Engineer: The target is alpha-aminoadipate carrier protein: MEINKSLTLEPRGYTGFLHIRCEHCGKTKTFCTKHQLSYYGCKECGEKTDLKNLKLAFINCECGGMARYFTNETAELIELNCINCGMPVALKYNAKKKLYETIRS

The starting binder is: NNMDDEFELLADELSKIDPLLSQQIQAVFFLIDKVENERDIRRVARLARRVGVSEKDVDSAIKELKKDPKLKKKFKRFRKRRLIRLKKELQ

Folding the sequences together gives this model.
Amino acid sequence: MEINKSLTLEPRGYTGFLHIRCEHCGKTKTFCTKHQLSYYGCKECGEKTDLKNLKLAFINCECGGMARYFTNETAELIELNCINCGMPVALKYNAKKKLYETIRS
Amino acid sequence: NNMDDEFELLADELSKIDPLLSQQIQAVFFLIDKVENERDIRRVARLARRVGVSEKDVDSAIKELKKDPKLKKKFKRFRKRRLIRLKKELQ
């Protein structure tokens, strides 16, 4: 028996750390929210981006800072700043795990 | 909550000036509500320290917030009431 995805496997919305690219203008915003969001309202262009099937992105910075983001990025390589030290951290999409993970080198 | 919504609006304004600081302050406020154990406390404290917040600064900011009619002036230093409550609960 499969668990009903509308009731148990799909989140009611995304909360916590998010890195979202507006699907309409391409600008990104990295933020943290207590709300459970089903869409992202872009302040640059005013359009909404639906938040569905977001990927996890794991930052593991050299400073020891670790964070988990939800993202709608589709590129193989993305960059986020470490929340602890501010340094840019490169992430690569791991297709087997279906998530972004930190590139160390 | 109306206070959490006001905080997010202020964080948006701060992000226009200092995006990293805005993200760090948002992270502190988010994580303090999610603390479930002592490891979570240490993680929040480390992050708060990196944004220039000490225990004494937290206490001072709460005292100033009680006197300050405009919360926006204190926003970039963080919303500290929940951090202090968390520290008290762990003692």

Analyst: All structures and binding effects here are predicted rather than measured.

Engineer: Take Asp4Glu+Asp12Gln, in the binder's first helix. Asp4 forms a salt bridge with target Lys34, and Asp12 with target Lys29 and Lys43. Is this variant predicted to be the better binder?

Analyst: No, predicted worse, so the start remains the incumbent. The variant has no reliable placement on the target. Gln12 gives up a charge suited to the lysines and Glu4 lengthens another, so either could be responsible.

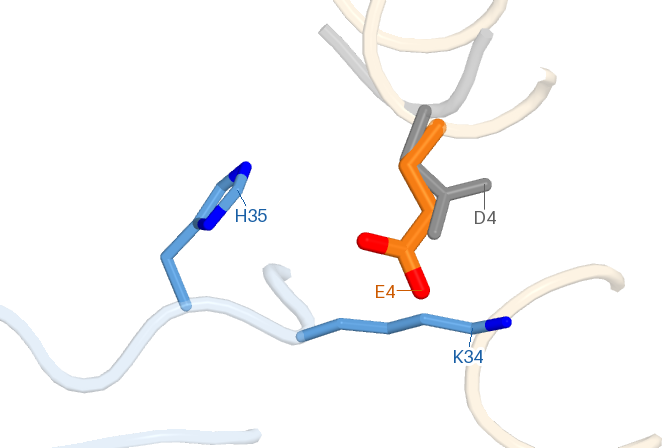
Asp4Glu near target Lys34 and His35, with the old side chain gray, the new one orange and target residues blue. Here and below, any dashes link polar atoms that lie close in one sampled model; the discussion ignores those that don't recur across predictions.

Engineer: Glu8, in helix 1, hydrogen-bonds to target Thr33 and His35 and rests against that histidine. Leu31, in helix 2, contacts target Phe17. Does Glu8Gln+Leu31Trp make the modelled association less stable?

Analyst: Yes, it becomes less stable, and both swaps are dropped. The binding geometry is uncertain. The lost charge or the bulky tryptophan might hurt, but the pair doesn't separate them.

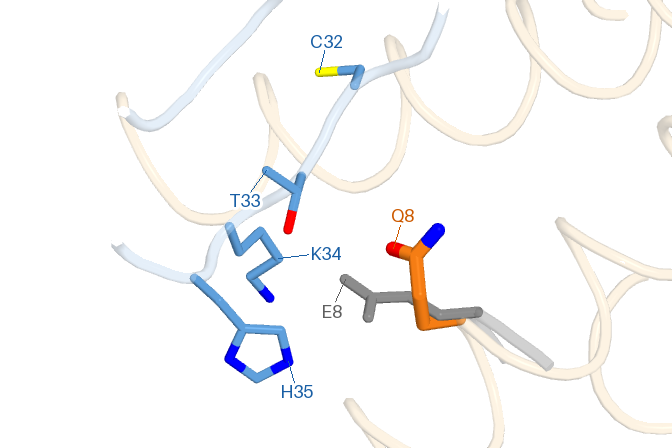
Glu8Gln beside target Thr33, Lys34 and His35.

Engineer: Gln26, in helix 2, lies against target Cys32 and hydrogen-bonds to its backbone. Leu47, in helix 3, touches target Ile83. Report the expected outcome of Gln26Val+Leu47Tyr.

Analyst: Likely much impaired relative to the incumbent, with no trustworthy pose. Valine's side chain cannot make that hydrogen bond, and tyrosine may crowd Ile83. Either could contribute.

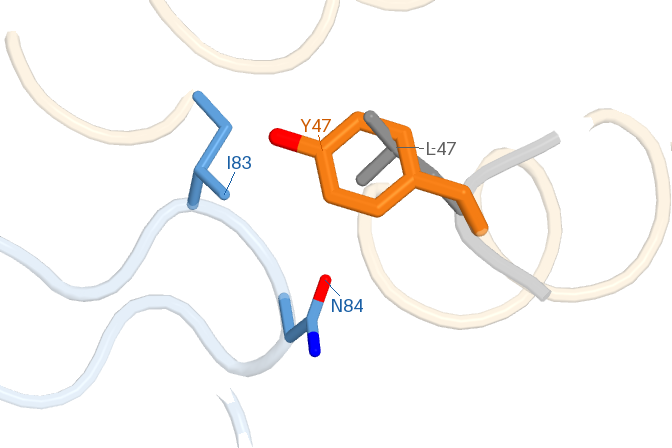
Leu47Tyr near target Ile83 and Asn84, with the variant laid onto the earlier pose.

Engineer: In helix 2, Leu20 sits against target Gly86, and Phe30 covers target Gly16, Phe17, Cys32 and Lys34. Following Leu20Phe+Phe30Leu, how does predicted binding compare?

Analyst: It is far worse, and no dependable complex emerges. Leucine may cover less of the patch than a flat ring does, while Phe20 may be too large for its spot.

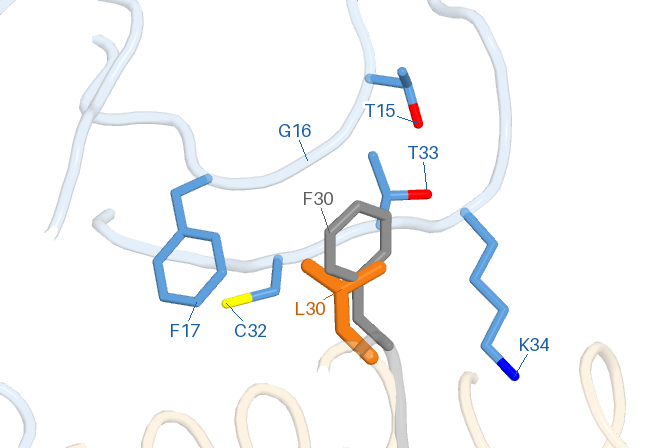
Phe30Leu among target Gly16, Phe17, Cys32 and Lys34.

Engineer: Arg50, in helix 3, leans on target Asn84. Arg82, in helix 5, has no lasting target contact. If Arg50Met+Arg82Glu were made, would predicted binding suffer?

Analyst: No, it would hold steady, and the incumbent stays. Met50 still meets Asn84, Glu82 makes no lasting contact, and binder Leu47 leaves target Ile83. Methionine may stand in for arginine's long stem, though opposing effects could also cancel.

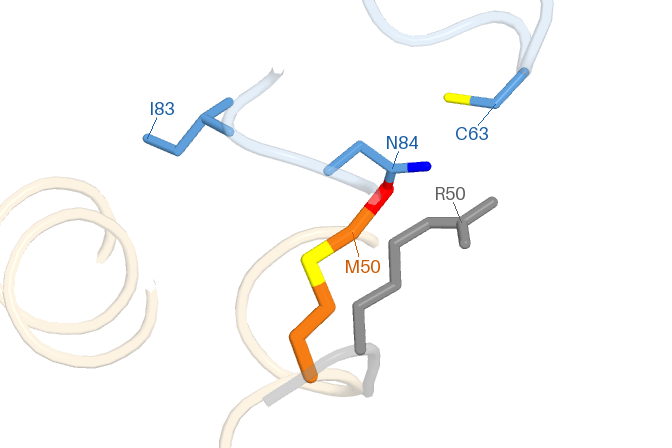
Arg50Met near target Ile83 and Asn84.

Engineer: In helix 2, Gln24 rests on target Ile83 and hydrogen-bonds to its backbone, while Ala27 touches target Phe17. True or false: Gln24Arg+Ala27Tyr changes predicted binding very little.

Analyst: False; it deteriorates sharply, and the binder cannot be placed with confidence. Both replacements are larger, so crowding is plausible, though neither can be singled out.

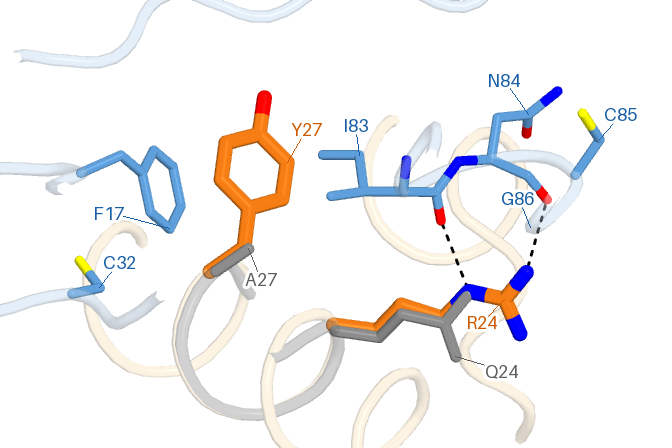
Gln24Arg+Ala27Tyr around target Phe17, Ile83 and Asn84.

Engineer: Take Glu8Lys alone, replacing the binder's hydrogen-bond partner for target Thr33 and His35. Is it predicted to be the better binder?

Analyst: No, predicted far worse, with no reliable pose. The swap probably disrupts those bonds, and it brings positive charge toward a surface already carrying Lys34 and Lys43.

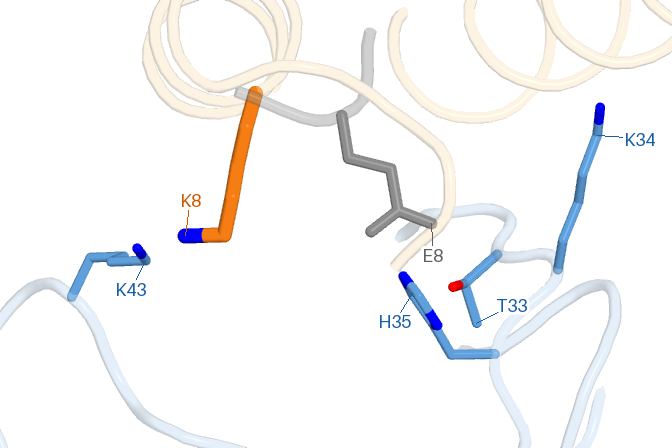
Glu8Lys near target Thr33, Lys34, His35 and Lys43, with the variant laid onto the earlier pose.

Engineer: Binder Arg82 has no steady partner on the target. Does Arg82Ile make the modelled association less stable?

Analyst: No, it becomes far more stable, and this variant is the new incumbent. Ile82 has no steady partner either, so the contacts don't explain the gain. An effect on the binder's own fold is conceivable. Simply removing the positive charge may not suffice, since the variant with Glu82 and Met50 gained nothing.

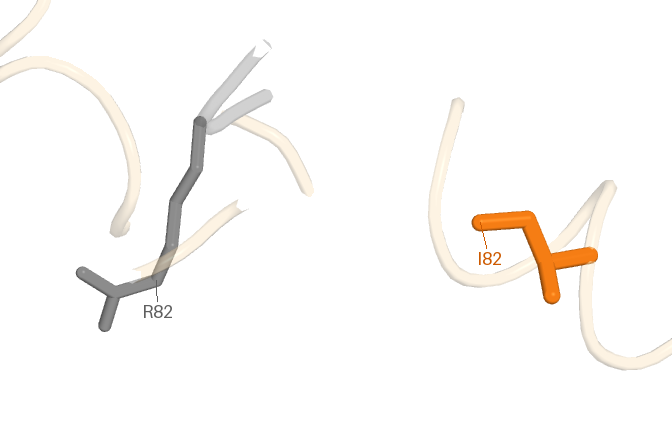
Arg82Ile, with the old binder laid onto the new pose and no target residue close enough to draw.

Engineer: On that incumbent, Gln24 still holds target Ile83 and its backbone, and Phe30 spans target Gly16, Phe17, Cys32, Thr33 and Lys34. Report the expected outcome of Gln24Tyr+Phe30Met.

Analyst: Likely much impaired, with the docking left unresolved. Tyrosine may not reproduce glutamine's backbone bond, and flexible methionine may be a poor substitute for a broad ring. The blame can't be divided.

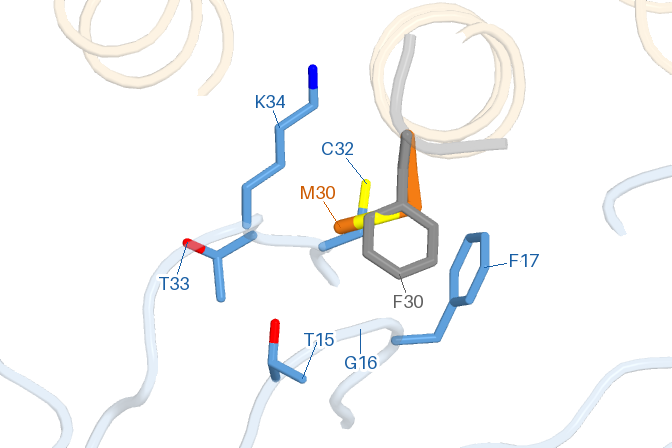
Phe30Met among target Gly16, Phe17, Cys32, Thr33 and Lys34.

Engineer: Ala27 touches target Phe17, and Asp33, further along helix 2, forms a salt bridge with target Lys34. Following Ala27Ile+Asp33Glu, how does predicted binding compare?

Analyst: It is far worse, and no convincing pose appears. Glu33 keeps the charge, which makes crowding by Ile27 a tempting explanation, but the longer acid could also fit badly.

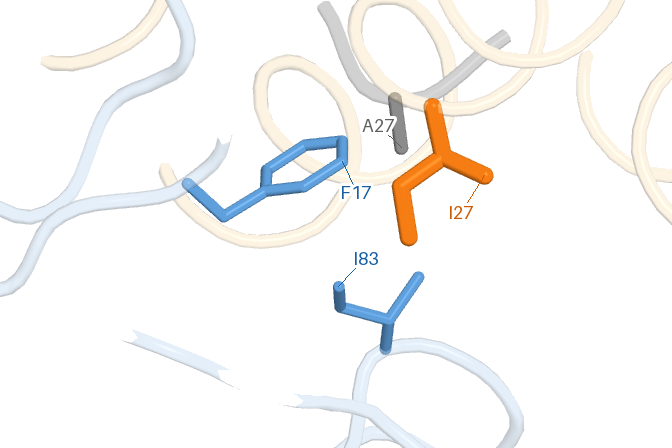
Ala27Ile near target Phe17 and Ile83.

Engineer: If Gln24Lys were made alone, replacing the amide that bonds to target Ile83's backbone, would predicted binding suffer?

Analyst: Yes, severely. Lys24 still touches Ile83, but its hydrogen bond goes to the backbone of target Asn84. Binder Arg50 gains a bond to Asn84, and Leu47 loses Ile83. Together with the arginine and tyrosine variants, this suggests that glutamine's particular size and bonding geometry matter here.

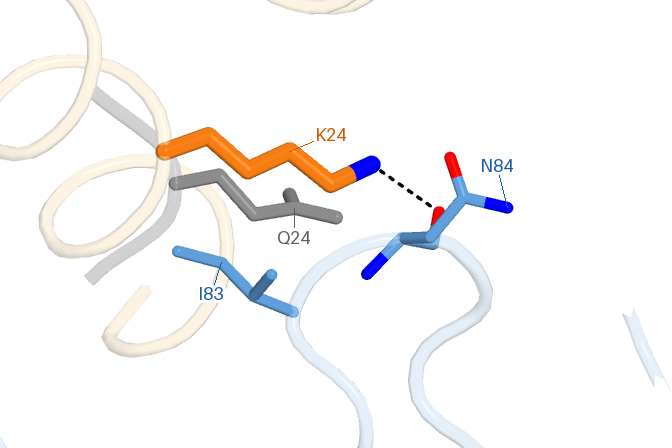
Gln24Lys beside target Ile83 and Asn84.

Engineer: Ser15, in helix 1, just grazes target Lys29. Leu71, in a binder loop, has no lasting target contact. True or false: Ser15Asp+Leu71Asn changes predicted binding very little.

Analyst: False; it improves, and both swaps join the incumbent. Asp15 only brushes target Lys29 and Thr30, and Asn71 finds no steady partner. An acid near the lysine may add attraction, but the loop swap could matter too.

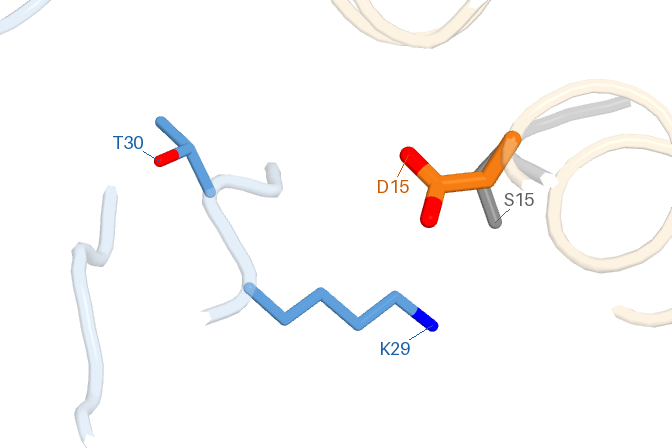
Ser15Asp near target Lys29 and Thr30.

Engineer: Binder Leu31 rests on target Phe17. Is the Leu31Phe variant predicted to be the better binder?

Analyst: No, predicted comparable, so leucine stays. Phe31 keeps the Phe17 contact, while binder Arg43 loses a hydrogen bond to the backbone of target Met66. Either of these hydrophobic side chains seems adequate.

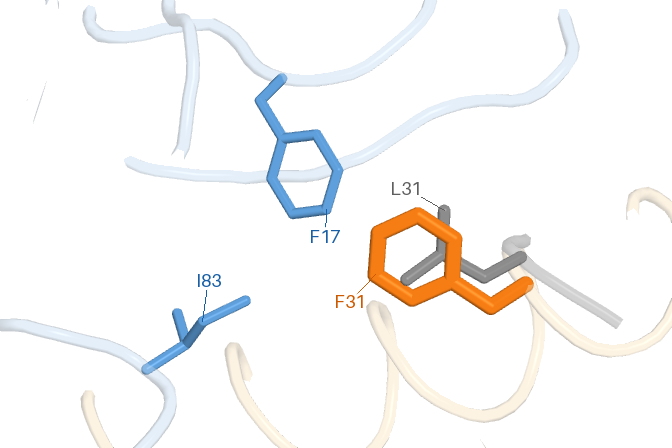
Leu31Phe near target Phe17 and Ile83.

Engineer: Ser60, in the binder's helix 4, makes no regular contact with the target. Does Ser60Ala make the modelled association less stable?

Analyst: No, stability is about the same, and the swap isn't kept. Ala60 is also away from the interface, where losing a hydroxyl apparently matters little.

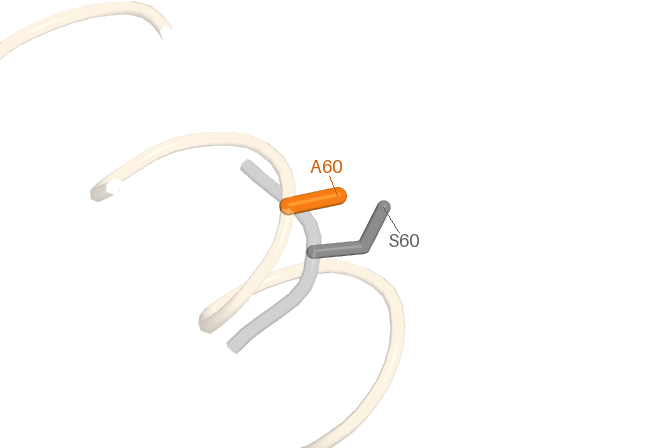
Ser60Ala, with no target residue close enough to draw.

Engineer: In the incumbent, Glu8 hydrogen-bonds to target His35, while Gln26 touches target Phe31 and bonds to the Cys32 backbone. Report the expected outcome of Glu8Ala+Gln26Arg.

Analyst: Likely much impaired, with no credible pose. Alanine cannot reach His35 as glutamate does, and arginine adds length and positive charge near a lysine-rich surface. Both are plausible costs.

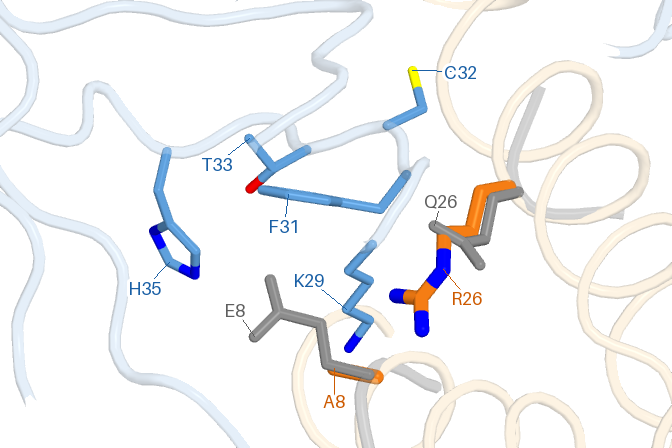
Gln26Arg+Glu8Ala near target Lys29, Phe31, Cys32 and His35, with the variant laid onto the earlier pose.

Engineer: Asp5, in helix 1, hydrogen-bonds to target His35 in the starting design but has no steady contact in the incumbent. Following Asp5Tyr, how does predicted binding compare?

Analyst: It is comparable, and Asp5 stays. Tyr5 finds no lasting partner either, so the position seems peripheral in this pose.

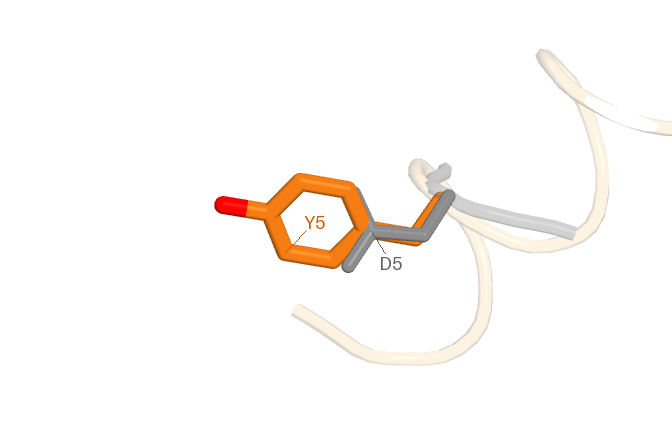
Asp5Tyr, with no target residue close enough to draw.

Engineer: Binder Asp12 pairs with target Lys29 and Lys43, and Gln26 meets target Phe31 and the Cys32 backbone. If Asp12Tyr+Gln26Tyr were made, would predicted binding suffer?

Analyst: Yes, badly. Tyr12 only skims Lys43, and Tyr26 lies against Cys32 without the hydrogen bond. Binder Asp15 gains a salt bridge to Lys29, and binder Arg46 touches target Asn84 while Arg50 lets go of it. The rings probably cannot make up for the lost polar contacts, though each swap's share is unknown.

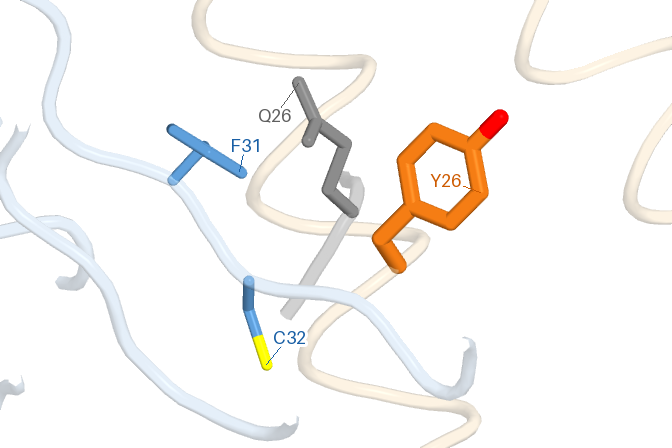
Gln26Tyr beside target Phe31 and Cys32.

Engineer: Binder Leu20 sits against target Gly86, and Arg50 now both touches target Asn84 and hydrogen-bonds to its backbone. True or false: Leu20Asp+Arg50Tyr changes predicted binding very little.

Analyst: False; it deteriorates greatly. Asp20 trades the Gly86 contact for a hydrogen bond to target Asn81, and Tyr50 touches Asn84 without bonding. Binder Leu47 reaches Asn84, while Arg43 loses the target's Met66 backbone. Putting a charge in place of hydrophobic packing may be costly, as may the lost backbone bonds.

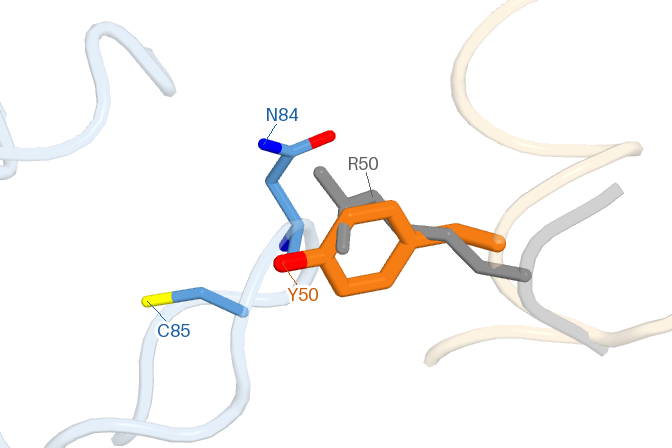
Arg50Tyr near target Asn84 and Cys85.

Engineer: Binder Glu8 hydrogen-bonds to target His35, and Phe29, in helix 2, lies against target Lys34. Is the Glu8Tyr+Phe29Tyr variant predicted to be the better binder?

Analyst: Yes, predicted better, and it becomes the incumbent. Tyr8 spreads over target Thr33, Lys34 and His35 and hydrogen-bonds to the Lys34 backbone. Tyr29 keeps its Lys34 contact. Binder Asp15 gains a salt bridge with target Lys29, and Gln26 settles against target Cys32. Tyrosine at 8 may offer coverage that glutamine, lysine and alanine don't, but neither swap is tested alone.

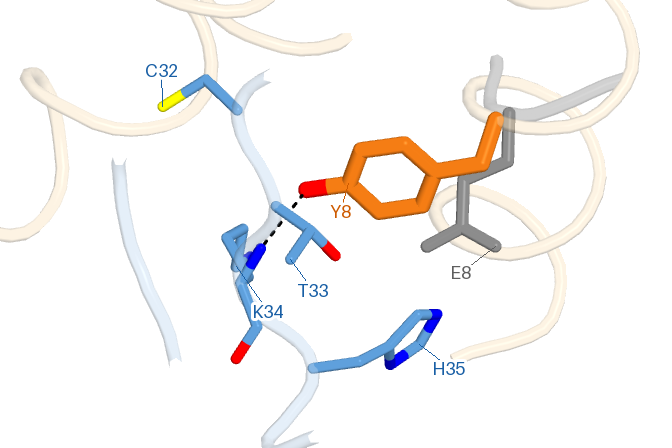
Glu8Tyr beside target Thr33, Lys34 and His35.

Engineer: Which design is best overall?

Analyst: That last incumbent, which carries Glu8Tyr+Ser15Asp+Phe29Tyr+Leu71Asn+Arg82Ile. It is predicted to bind far better than the start, with a confidently modelled interface.

Its sequence is: NNMDDEFYLLADELDKIDPLLSQQIQAVYFLIDKVENERDIRRVARLARRVGVSEKDVDSAIKELKKDPKNKKKFKRFRKRILIRLKKELQ

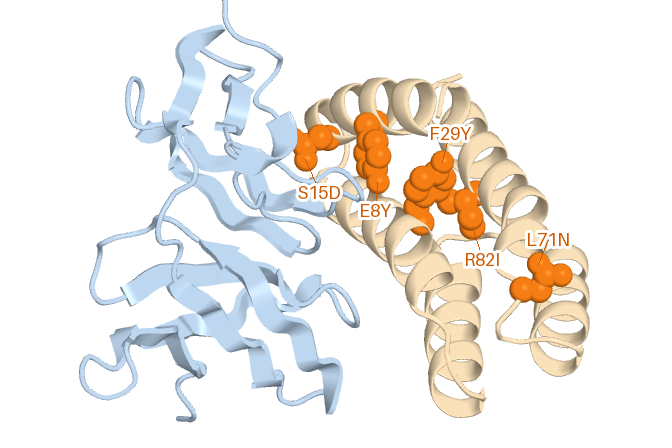
The whole final complex, with the target pale blue, the binder pale orange and the side chains that differ from the start as orange spheres.

Engineer: What does this target want from a binder?

Analyst: The predictions favor acids facing its lysines: binder Asp4 and Asp33 at Lys34, Asp12 at Lys29 and Lys43, and Asp15 at Lys29. They also favor neutral side chains that both pack and bond to exposed target backbone: Gln24 at Ile83, Gln26 at Cys32 and Tyr8 at Lys34. From helix 3, Arg43 and Arg50 add bonds to the backbone of target Met66 and Asn84.

For packing, the favored set is aromatic Phe30 over the patch around target Phe17 and Cys32, small Ala27 against Phe17, Leu20 at Gly86 and Tyr29 along Lys34. Away from the interface, Ile82 is worth keeping for its large, unexplained predicted gain, while the swaps tried at binder positions 5 and 60 change little.

The clearest things to avoid are lysines at binder positions 8 and 24. Variants that enlarge Ala27, remove the Phe30 ring, or replace Asp12, Leu20 or Gln26 are also predicted to bind worse, though that evidence comes only from paired swaps.